The target was an Rrf2 family transcriptional regulator from Bacteroidota.

Target sequence: MFSKSCEYGIKAALYIASQSIEKRRVKIDDIVRNIDTPEAFTGKILGVLSKNKIVDSYTGPNGGFEIKQENLHLITIADIVKAIDGNSFFKGCVLGLSHCDENQPCPMHNTVTSIRNEMKEVLHSTTLFELATGIGKKDFMLMR

Starting minibinder sequence: GEIDYEGMSEEELADRLARLFRRMQKAARERGEVDGNPSEESEQFNREIFIHLMRKVARRNGISFAEAVRRLANQ

This is the structural model for those sequences.
Amino acid sequence: MFSKSCEYGIKAALYIASQSIEKRRVKIDDIVRNIDTPEAFTGKILGVLSKNKIVDSYTGPNGGFEIKQENLHLITIADIVKAIDGNSFFKGCVLGLSHCDENQPCPMHNTVTSIRNEMKEVLHSTTLFELATGIGKKDFMLMR
Amino acid sequence: GEIDYEGMSEEELADRLARLFRRMQKAARERGEVDGNPSEESEQFNREIFIHLMRKVARRNGISFAEAVRRLANQ
């Protein structure tokens, strides 16, 4: 489903989102510790997210990363995937269940058995706020 | 016999969804569409996200989570 970079980006964004809901900024060391990401990738991933305005970075002793309150409700999983892997993720068959390409689009792809299409659609409508609160207020996997 | 998805616990449905997802990822990897093997923590994180998204799909279509899993399994 997601690339390694996208997985780490989504994990980081969700951790930052969970802390931003509580109005707390987080430092890179907290992110590395809590989502168990390789440190070598964390800085690069945060740079990509910041460049794409998904997270904000602040310097100084009270600095760190945060997501603006309004952006928690606007930024979707699809936005993160596009920032990290571009639009190629959404042009292909994201679940790998059937072969679809631009030369021979499957007629059934868009009709009766379109769970795959529904998955793509919900990525565009699933916000950081929804995931950070919906996966569980006490979900240890996202808080670790 | 026919698999009784509606009789399964939520945990059993989640396990079936995870196995189905793993099979799909293996197929995509063999086609060169994704890289590497997931870690144990990555599989758990992906499982939680995928379960959430499938529940959202079920709600959008007015079907049970079990029915959504059944439909995905039969594609």

Every structure and outcome here reflects how a structure prediction model saw the interface, and none was measured in a laboratory.

## Round 1: p.Lys56His

The binder mutation p.Lys56His made the design less likely to bind, by the model. Lys56, on the binder's second helix, had rested against target Val122, hydrogen-bonded to Thr126 and the Ser125 backbone, and formed a salt bridge with Glu130. The variant could not be placed reliably, so its contacts were unknown. A short, rigid ring may have fitted poorly where a flexible chain had lain. The starting design remained the incumbent.

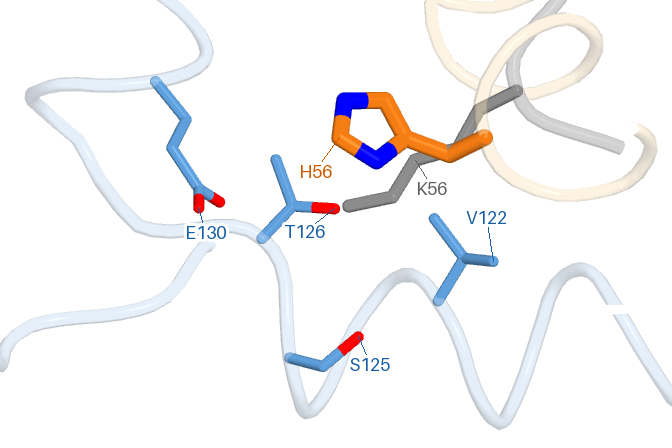
Binder mutation p.Lys56His, with the old side chain in gray, the new one in orange, and target Val122, Ser125, Thr126 and Glu130 in blue. Here and below, any dashes link polar atoms that lie close in one sampled model; only those that persist from model to model count as bonds in the text.

## Round 2: p.Lys56Tyr

At the same position, p.Lys56Tyr came out behind in the prediction. Tyrosine lay against target Val122 and Thr126 but made none of lysine's polar bonds. The binder shifted, gaining hydrogen bonds elsewhere while losing hydrophobic contacts with target Leu14, Leu95 and Leu131. This suggested that a bulky ring was hard to accommodate here, and Lys56 stayed.

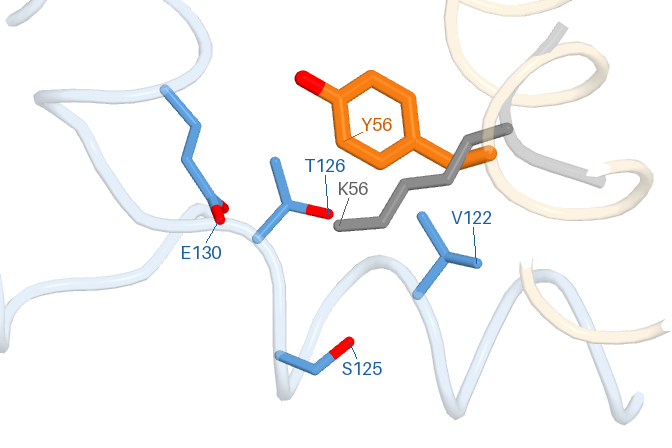
p.Lys56Tyr beside target Val122, Ser125, Thr126 and Glu130.

## Round 3: p.Asn46Gln

With p.Asn46Gln, the design was far more likely to bind, by the model, and became the incumbent. Asn46, on the binder's second helix, had only grazed target Phe2 and Glu7. Glutamine hydrogen-bonded to Glu7 and to the backbone of target Met1 and Phe2, and also packed against Phe2. Around it, binder Gln25 and Ile49 gained contacts with target Met1.

Both side chains end in an amide, but glutamine is longer by one methylene group. That extra reach probably brought the amide within bonding distance of the target's N-terminal backbone.

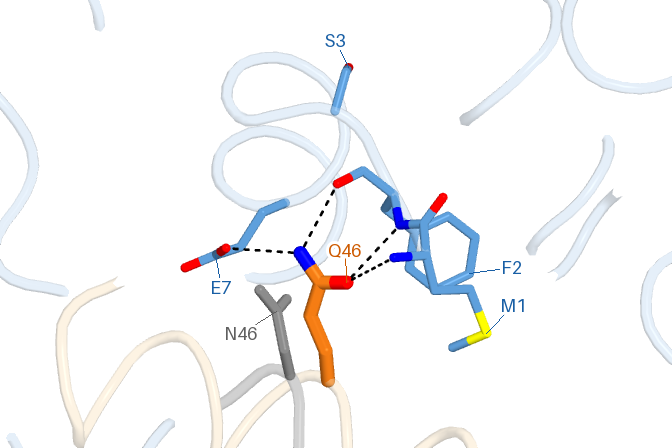
p.Asn46Gln with target Met1, Phe2, Ser3 and Glu7.

## Round 4: p.Phe45His and p.Arg60Tyr

Together, p.Phe45His and p.Arg60Tyr were expected to hurt badly, and neither was kept. On the binder's second helix, Phe45 had nestled among target Glu7, Ile10, Lys11, Leu14, Phe140 and Met141, while binder Arg60 had formed salt bridges with target Glu118 and Glu121. The model found no dependable placement for the variant. A smaller, polar ring in a largely hydrophobic pocket and the loss of a positive charge beside two acids were both plausible causes, but their effects could not be separated.

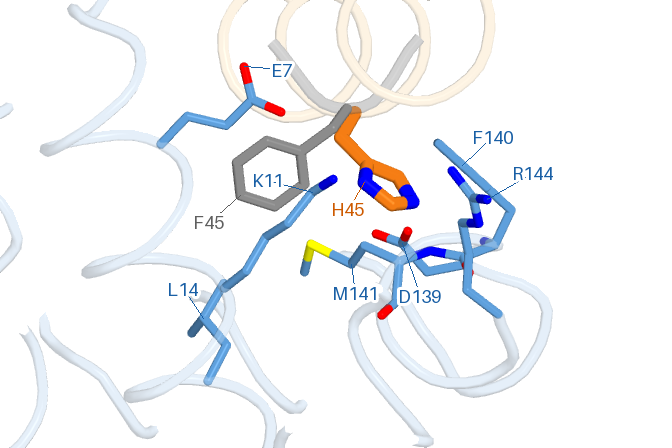
p.Phe45His laid onto the earlier design's pose, among target residues including Glu7, Lys11, Leu14, Phe140 and Met141.

## Round 5: p.Asp35Glu and p.Arg47Gln

The pair p.Asp35Glu and p.Arg47Gln came out ahead in the prediction, and both entered the incumbent. In the binder's loop, Asp35 had made no lasting contact, whereas the longer glutamate reached target Ser3. Binder position 47, on the second helix, had no stable partner on the target before or after. The Ser3 contact may have contributed, though neither mutation was tested alone.

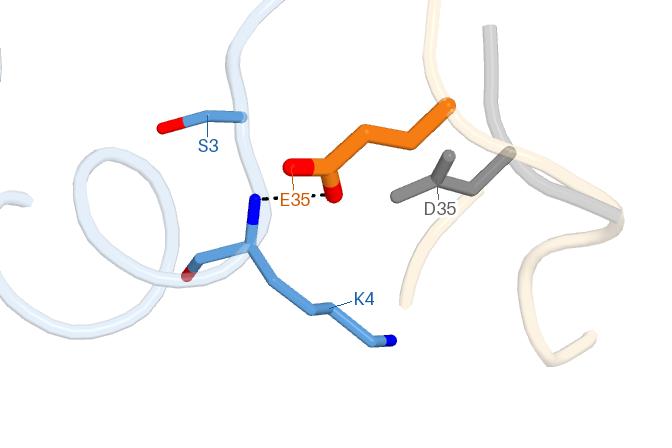
p.Asp35Glu near target Ser3 and Lys4.

## Round 6: p.Glu33Lys and p.Glu41Phe

Combining p.Glu33Lys with p.Glu41Phe left the design less likely to bind, by the model, so the incumbent stood. Binder Glu41, on the second helix, had sat near the like-charged target Asp36 but formed a salt bridge with target Arg144. Phenylalanine gave up that bridge and merely brushed target Lys11, Phe140, Met143 and Arg144, perhaps leaving its ring poorly buried. In the binder's loop, Lys33 lost glutamate's faint contact with target Gly96. Either mutation could have been responsible.

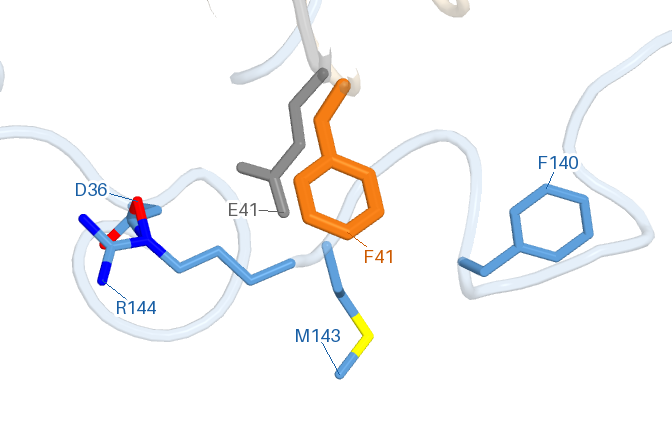
p.Glu41Phe with target Asp36, Phe140, Met143 and Arg144.

## Round 7: p.Lys56Gln and p.Val57Leu

The variant carrying p.Lys56Gln and p.Val57Leu came out about level in the prediction and was not adopted. Binder Gln56 only skimmed target Val122 and Thr126, with no salt bridge to Glu130. Its neighbor Leu57 kept valine's contact with target Glu118 but lost Met119 and Val122. New contacts from binder Ile49 to target Leu131, and from binder Arg60 to target Ser125, may have compensated. Lysine's charge thus appeared dispensable, at least in this combination.

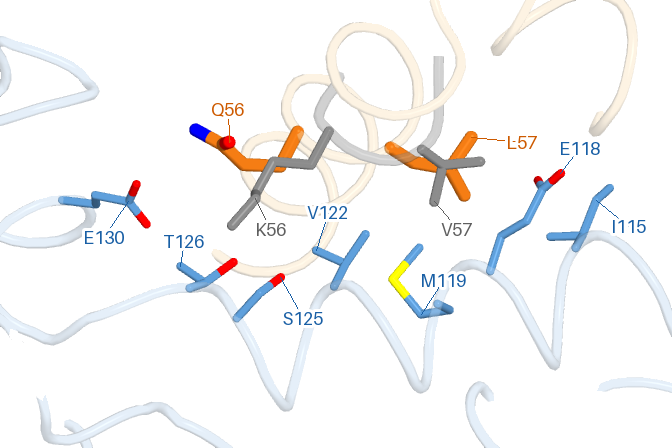
p.Lys56Gln and p.Val57Leu with target residues including Glu118, Met119, Val122, Thr126 and Glu130.

## Round 8: p.Val57Ile

On its own, p.Val57Ile was expected neither to help nor to hurt. Isoleucine touched the same target residues as valine: Glu118, Met119 and Val122. Both side chains are branched and hydrophobic, and the added carbon found no new partner. The incumbent kept Val57.

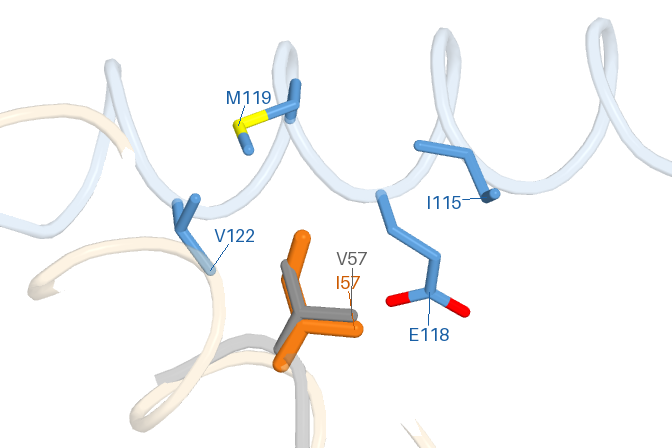
p.Val57Ile beside target Ile115, Glu118, Met119 and Val122.

## Round 9: p.Gln46Asn and p.Val57Ile

Paired, p.Gln46Asn and p.Val57Ile fell behind the incumbent in the prediction and were dropped. Binder Asn46 touched target Met1 but lost the hydrogen bonds to Glu7 and the N-terminal backbone, while binder Ile57 preserved valine's contacts. Because p.Val57Ile alone had been neutral, the shorter amide at position 46 was the likely cause, in agreement with round 3.

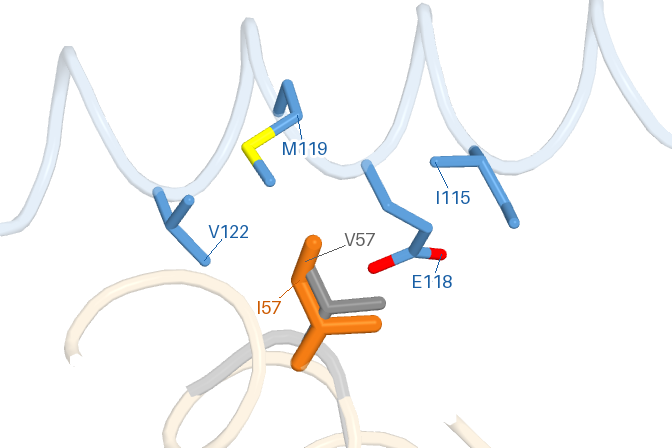
The p.Val57Ile mutation of this pair, with target Ile115, Glu118, Met119 and Val122.

## Round 10: p.Glu48Gln and p.Lys56Asn

After p.Glu48Gln and p.Lys56Asn, the design was about as likely to bind, by the model, and the incumbent was unchanged. Binder Asn56 lacked the salt bridge but still touched target Val122 and hydrogen-bonded to Thr126 and Glu130. Binder position 48 merely traded a glancing contact with target Ile135 for one with Asp139. Taken with round 7, this suggested that position 56 accepted polar amides more readily than rings.

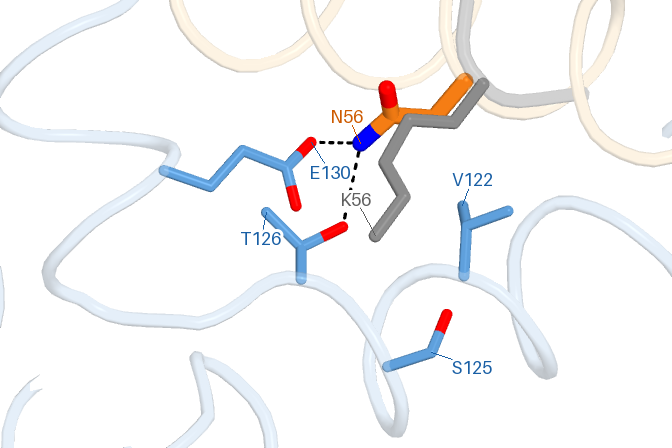
p.Lys56Asn with target Val122, Ser125, Thr126 and Glu130.

## Round 11: p.Gln46Met

The single mutation p.Gln46Met was expected to hurt, and glutamine stayed. Methionine packed against target Phe2, Glu7 and Ile10 but made none of glutamine's hydrogen bonds, and neighboring binder Phe45 lost its hold on target Glu7 and Ile10. Since methionine has similar reach, the site seemed to need hydrogen bonding as well as length.

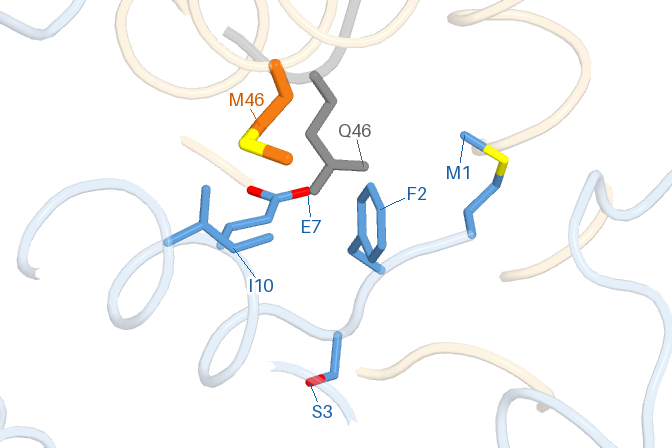
p.Gln46Met among target Met1, Phe2, Ser3, Glu7 and Ile10.

## Round 12: p.Glu35Trp and p.Gln46Met

Introducing p.Glu35Trp alongside p.Gln46Met gave a design less likely to bind than the incumbent, by the model. From the binder's loop, Trp35 reached target Lys4 and Phe41, while binder Met46 lay against target Phe2, Glu7 and Lys11. The binder moved, and its Ser42 and Phe45 both lost contact with target Glu7. The new packing apparently did not make up for glutamine's missing hydrogen bonds, and neither mutation was kept.

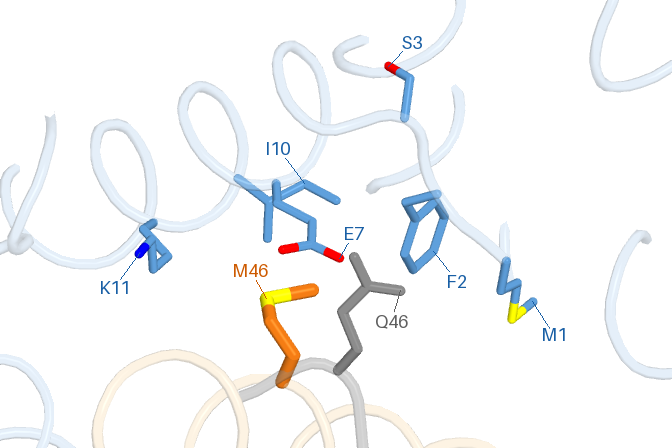
p.Gln46Met with target Met1, Phe2, Ser3, Glu7, Ile10 and Lys11.

## Round 13: p.Val34Gly and p.Val57Ile

The combination of p.Val34Gly and p.Val57Ile roughly tied with the incumbent in the prediction and was set aside. Binder loop position 34 made no persistent target contact as either valine or glycine, and binder Ile57 again met target Glu118, Met119 and Val122. The side chain at position 34 seemed to matter little to the interface.

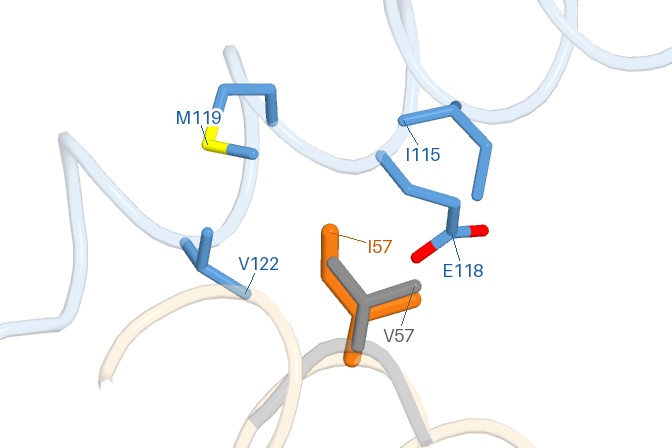
p.Val57Ile facing target Ile115, Glu118, Met119 and Val122.

## Round 14: p.Glu41Ala and p.Asn61Leu

Jointly, p.Glu41Ala and p.Asn61Leu were expected to help, and both joined the incumbent. Late in the binder's second helix, Asn61 had scarcely reached target Glu118. Leucine settled against target Ser114, Ile115 and Glu118, plausibly extending the helix's hydrophobic face. Binder Leu53 and Val57 gained contacts with target Ile77 and Ile115 respectively, although binder Lys56 lost its hydrogen bonds to target Ser125.

Binder Ala41 made no lasting contact, shedding both the repulsion from target Asp36 and the salt bridge to Arg144. The credit belonged to the pair, since neither mutation was isolated.

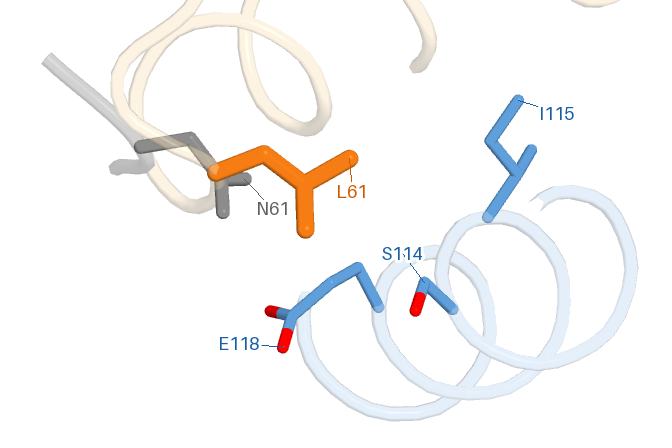
p.Asn61Leu beside target Ser114, Ile115 and Glu118.

## Round 15: p.Glu48Asn and p.Leu61Asn

With p.Glu48Asn and p.Leu61Asn, the design came out behind in the prediction, and the incumbent held. Binder Asn48 replaced a like-charge encounter with target Asp139 by a hydrogen bond, and binder Asn61 hydrogen-bonded to target Glu118. However, target Ile115 lost its contacts with binder positions 54, 57 and 61. Covering that hydrophobic residue may have been worth more than the new polar bonds. This reading fitted round 14, although both rounds involved a second mutation.

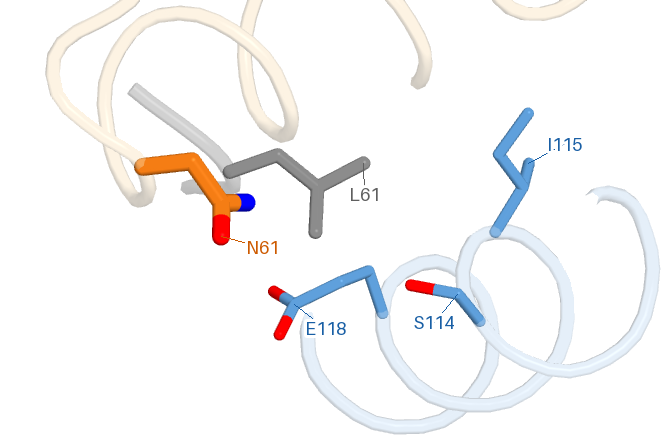
p.Leu61Asn with target Ser114, Ile115 and Glu118.

## Round 16: p.His52Tyr

The mutation p.His52Tyr left the design about equally likely to bind, by the model. On the binder's second helix, tyrosine reproduced histidine's hydrogen bond to target Glu130 and its packing against Glu130 and Leu131, and also reached Ile135. Either ring seemed able to supply this mix of flat surface and polar group. The incumbent retained His52.

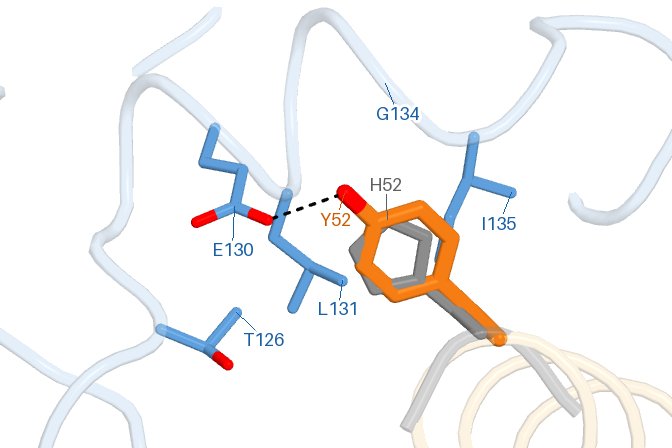
p.His52Tyr among target Thr126, Glu130, Leu131, Gly134 and Ile135.

## Round 17: p.Glu33Asn and p.Ala41Leu

Together, p.Glu33Asn and p.Ala41Leu were expected to make little difference, and neither was carried forward. Binder Asn33 met target Ser98, where glutamate had only grazed Gly96. Binder Leu41 leaned on target Arg144, which alanine had not engaged. The contacts did not explain why this added packing brought no gain.

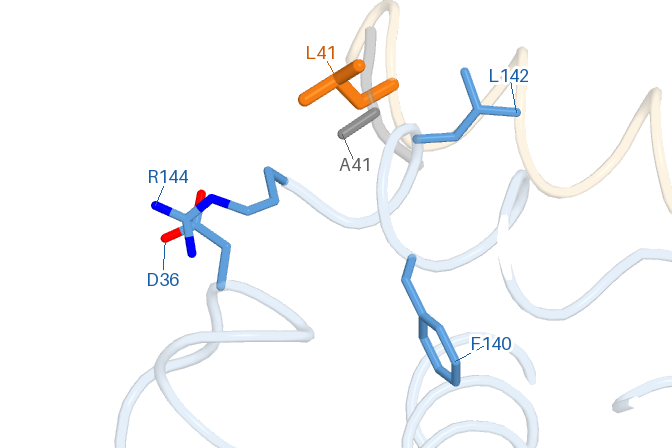
p.Ala41Leu near target Asp36, Phe140, Leu142 and Arg144.

## Round 18: p.Met24Tyr and p.Ile49Leu

The pair p.Met24Tyr and p.Ile49Leu finished about even in the prediction, leaving the incumbent in place. On the binder's first helix, Tyr24 kept methionine's contact with target Leu97 and added Met108. On the second, Leu49 kept target Phe2 and added Ile10, Leu131 and Phe140. Other binder residues lost packing against target Met1, Leu95 and Glu130, so gains and losses may have canceled.

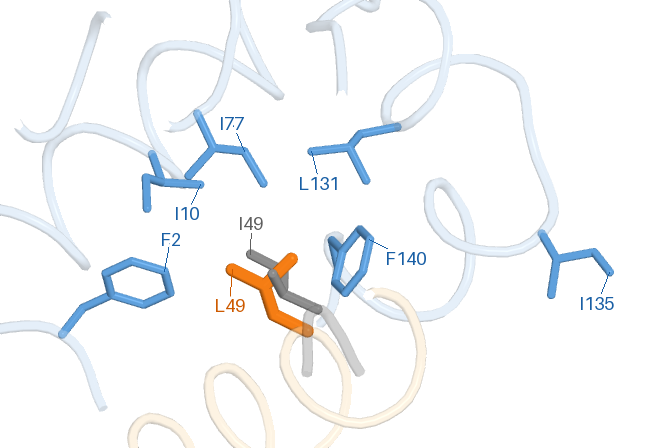
p.Ile49Leu among target Phe2, Ile10, Ile77, Leu131, Ile135 and Phe140.

## Round 19: p.Ser39Gly and p.Leu53Phe

Making p.Ser39Gly and p.Leu53Phe together rendered the design less likely to bind, by the model, and both were rejected. Binder Leu53 had sat among target Ile77, Met119, Val122, Leu123 and Thr126. Phenylalanine kept these partners and added target Phe2, but binder Val57 and Arg60 lost contact with target Val122. The larger ring may have crowded the pocket. Binder position 39 had no stable target contact either way, though glycine could have loosened that loop.

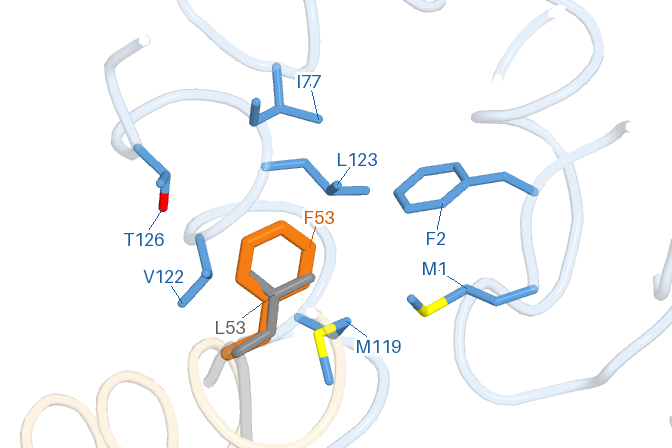
p.Leu53Phe with target Met1, Phe2, Ile77, Met119, Val122, Leu123 and Thr126.

## The best design and the target's preferences

The incumbent from round 14 was the best overall and came out far ahead of the starting design in the prediction. It carried p.Asp35Glu, p.Glu41Ala, p.Asn46Gln, p.Arg47Gln and p.Asn61Leu.

Final sequence: GEIDYEGMSEEELADRLARLFRRMQKAARERGEVEGNPSEASEQFQQEIFIHLMRKVARRLGISFAEAVRRLANQ

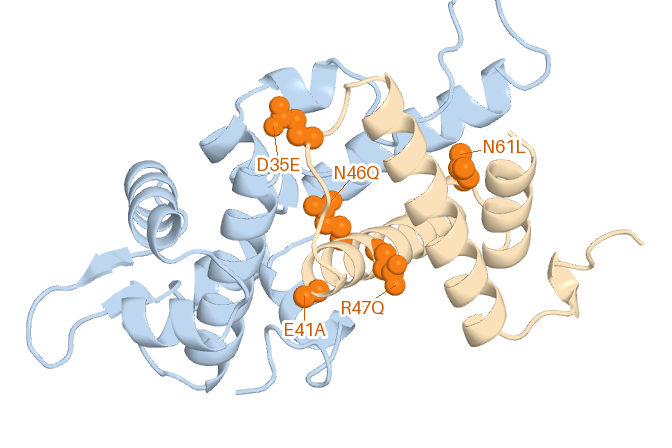
The whole final complex, with the target in pale blue, the binder in pale orange and side chains that differ from the start as orange spheres.

The predictions favored a binder whose second helix carried most of the interface. Their clearest preference was for glutamine at binder position 46, apparently because it had both the length and the amide to bond with target Glu7 and the Met1 and Phe2 backbone.

They also favored an extended hydrophobic face. Binder Phe45 lay among target Ile10, Leu14 and Phe140, and binder Ile49 and Phe50 met the target's N-terminus. Binder Leu53, Met54, Val57 and Leu61 followed the target helix bearing Ile115, Met119 and Val122. Polar residues bordered this face, with binder His52 and Lys56 at target Glu130 and binder Arg60 at target Glu118. The binder tolerated tyrosine at 52, isoleucine at 57 and, in paired mutations, an amide at 56.

The model's preferences argued against asparagine or methionine at binder position 46, and against histidine or tyrosine at 56. On the less certain evidence of paired mutations, they also argued against phenylalanine at 41 or 53, histidine at 45, tyrosine at 60 and asparagine at 61.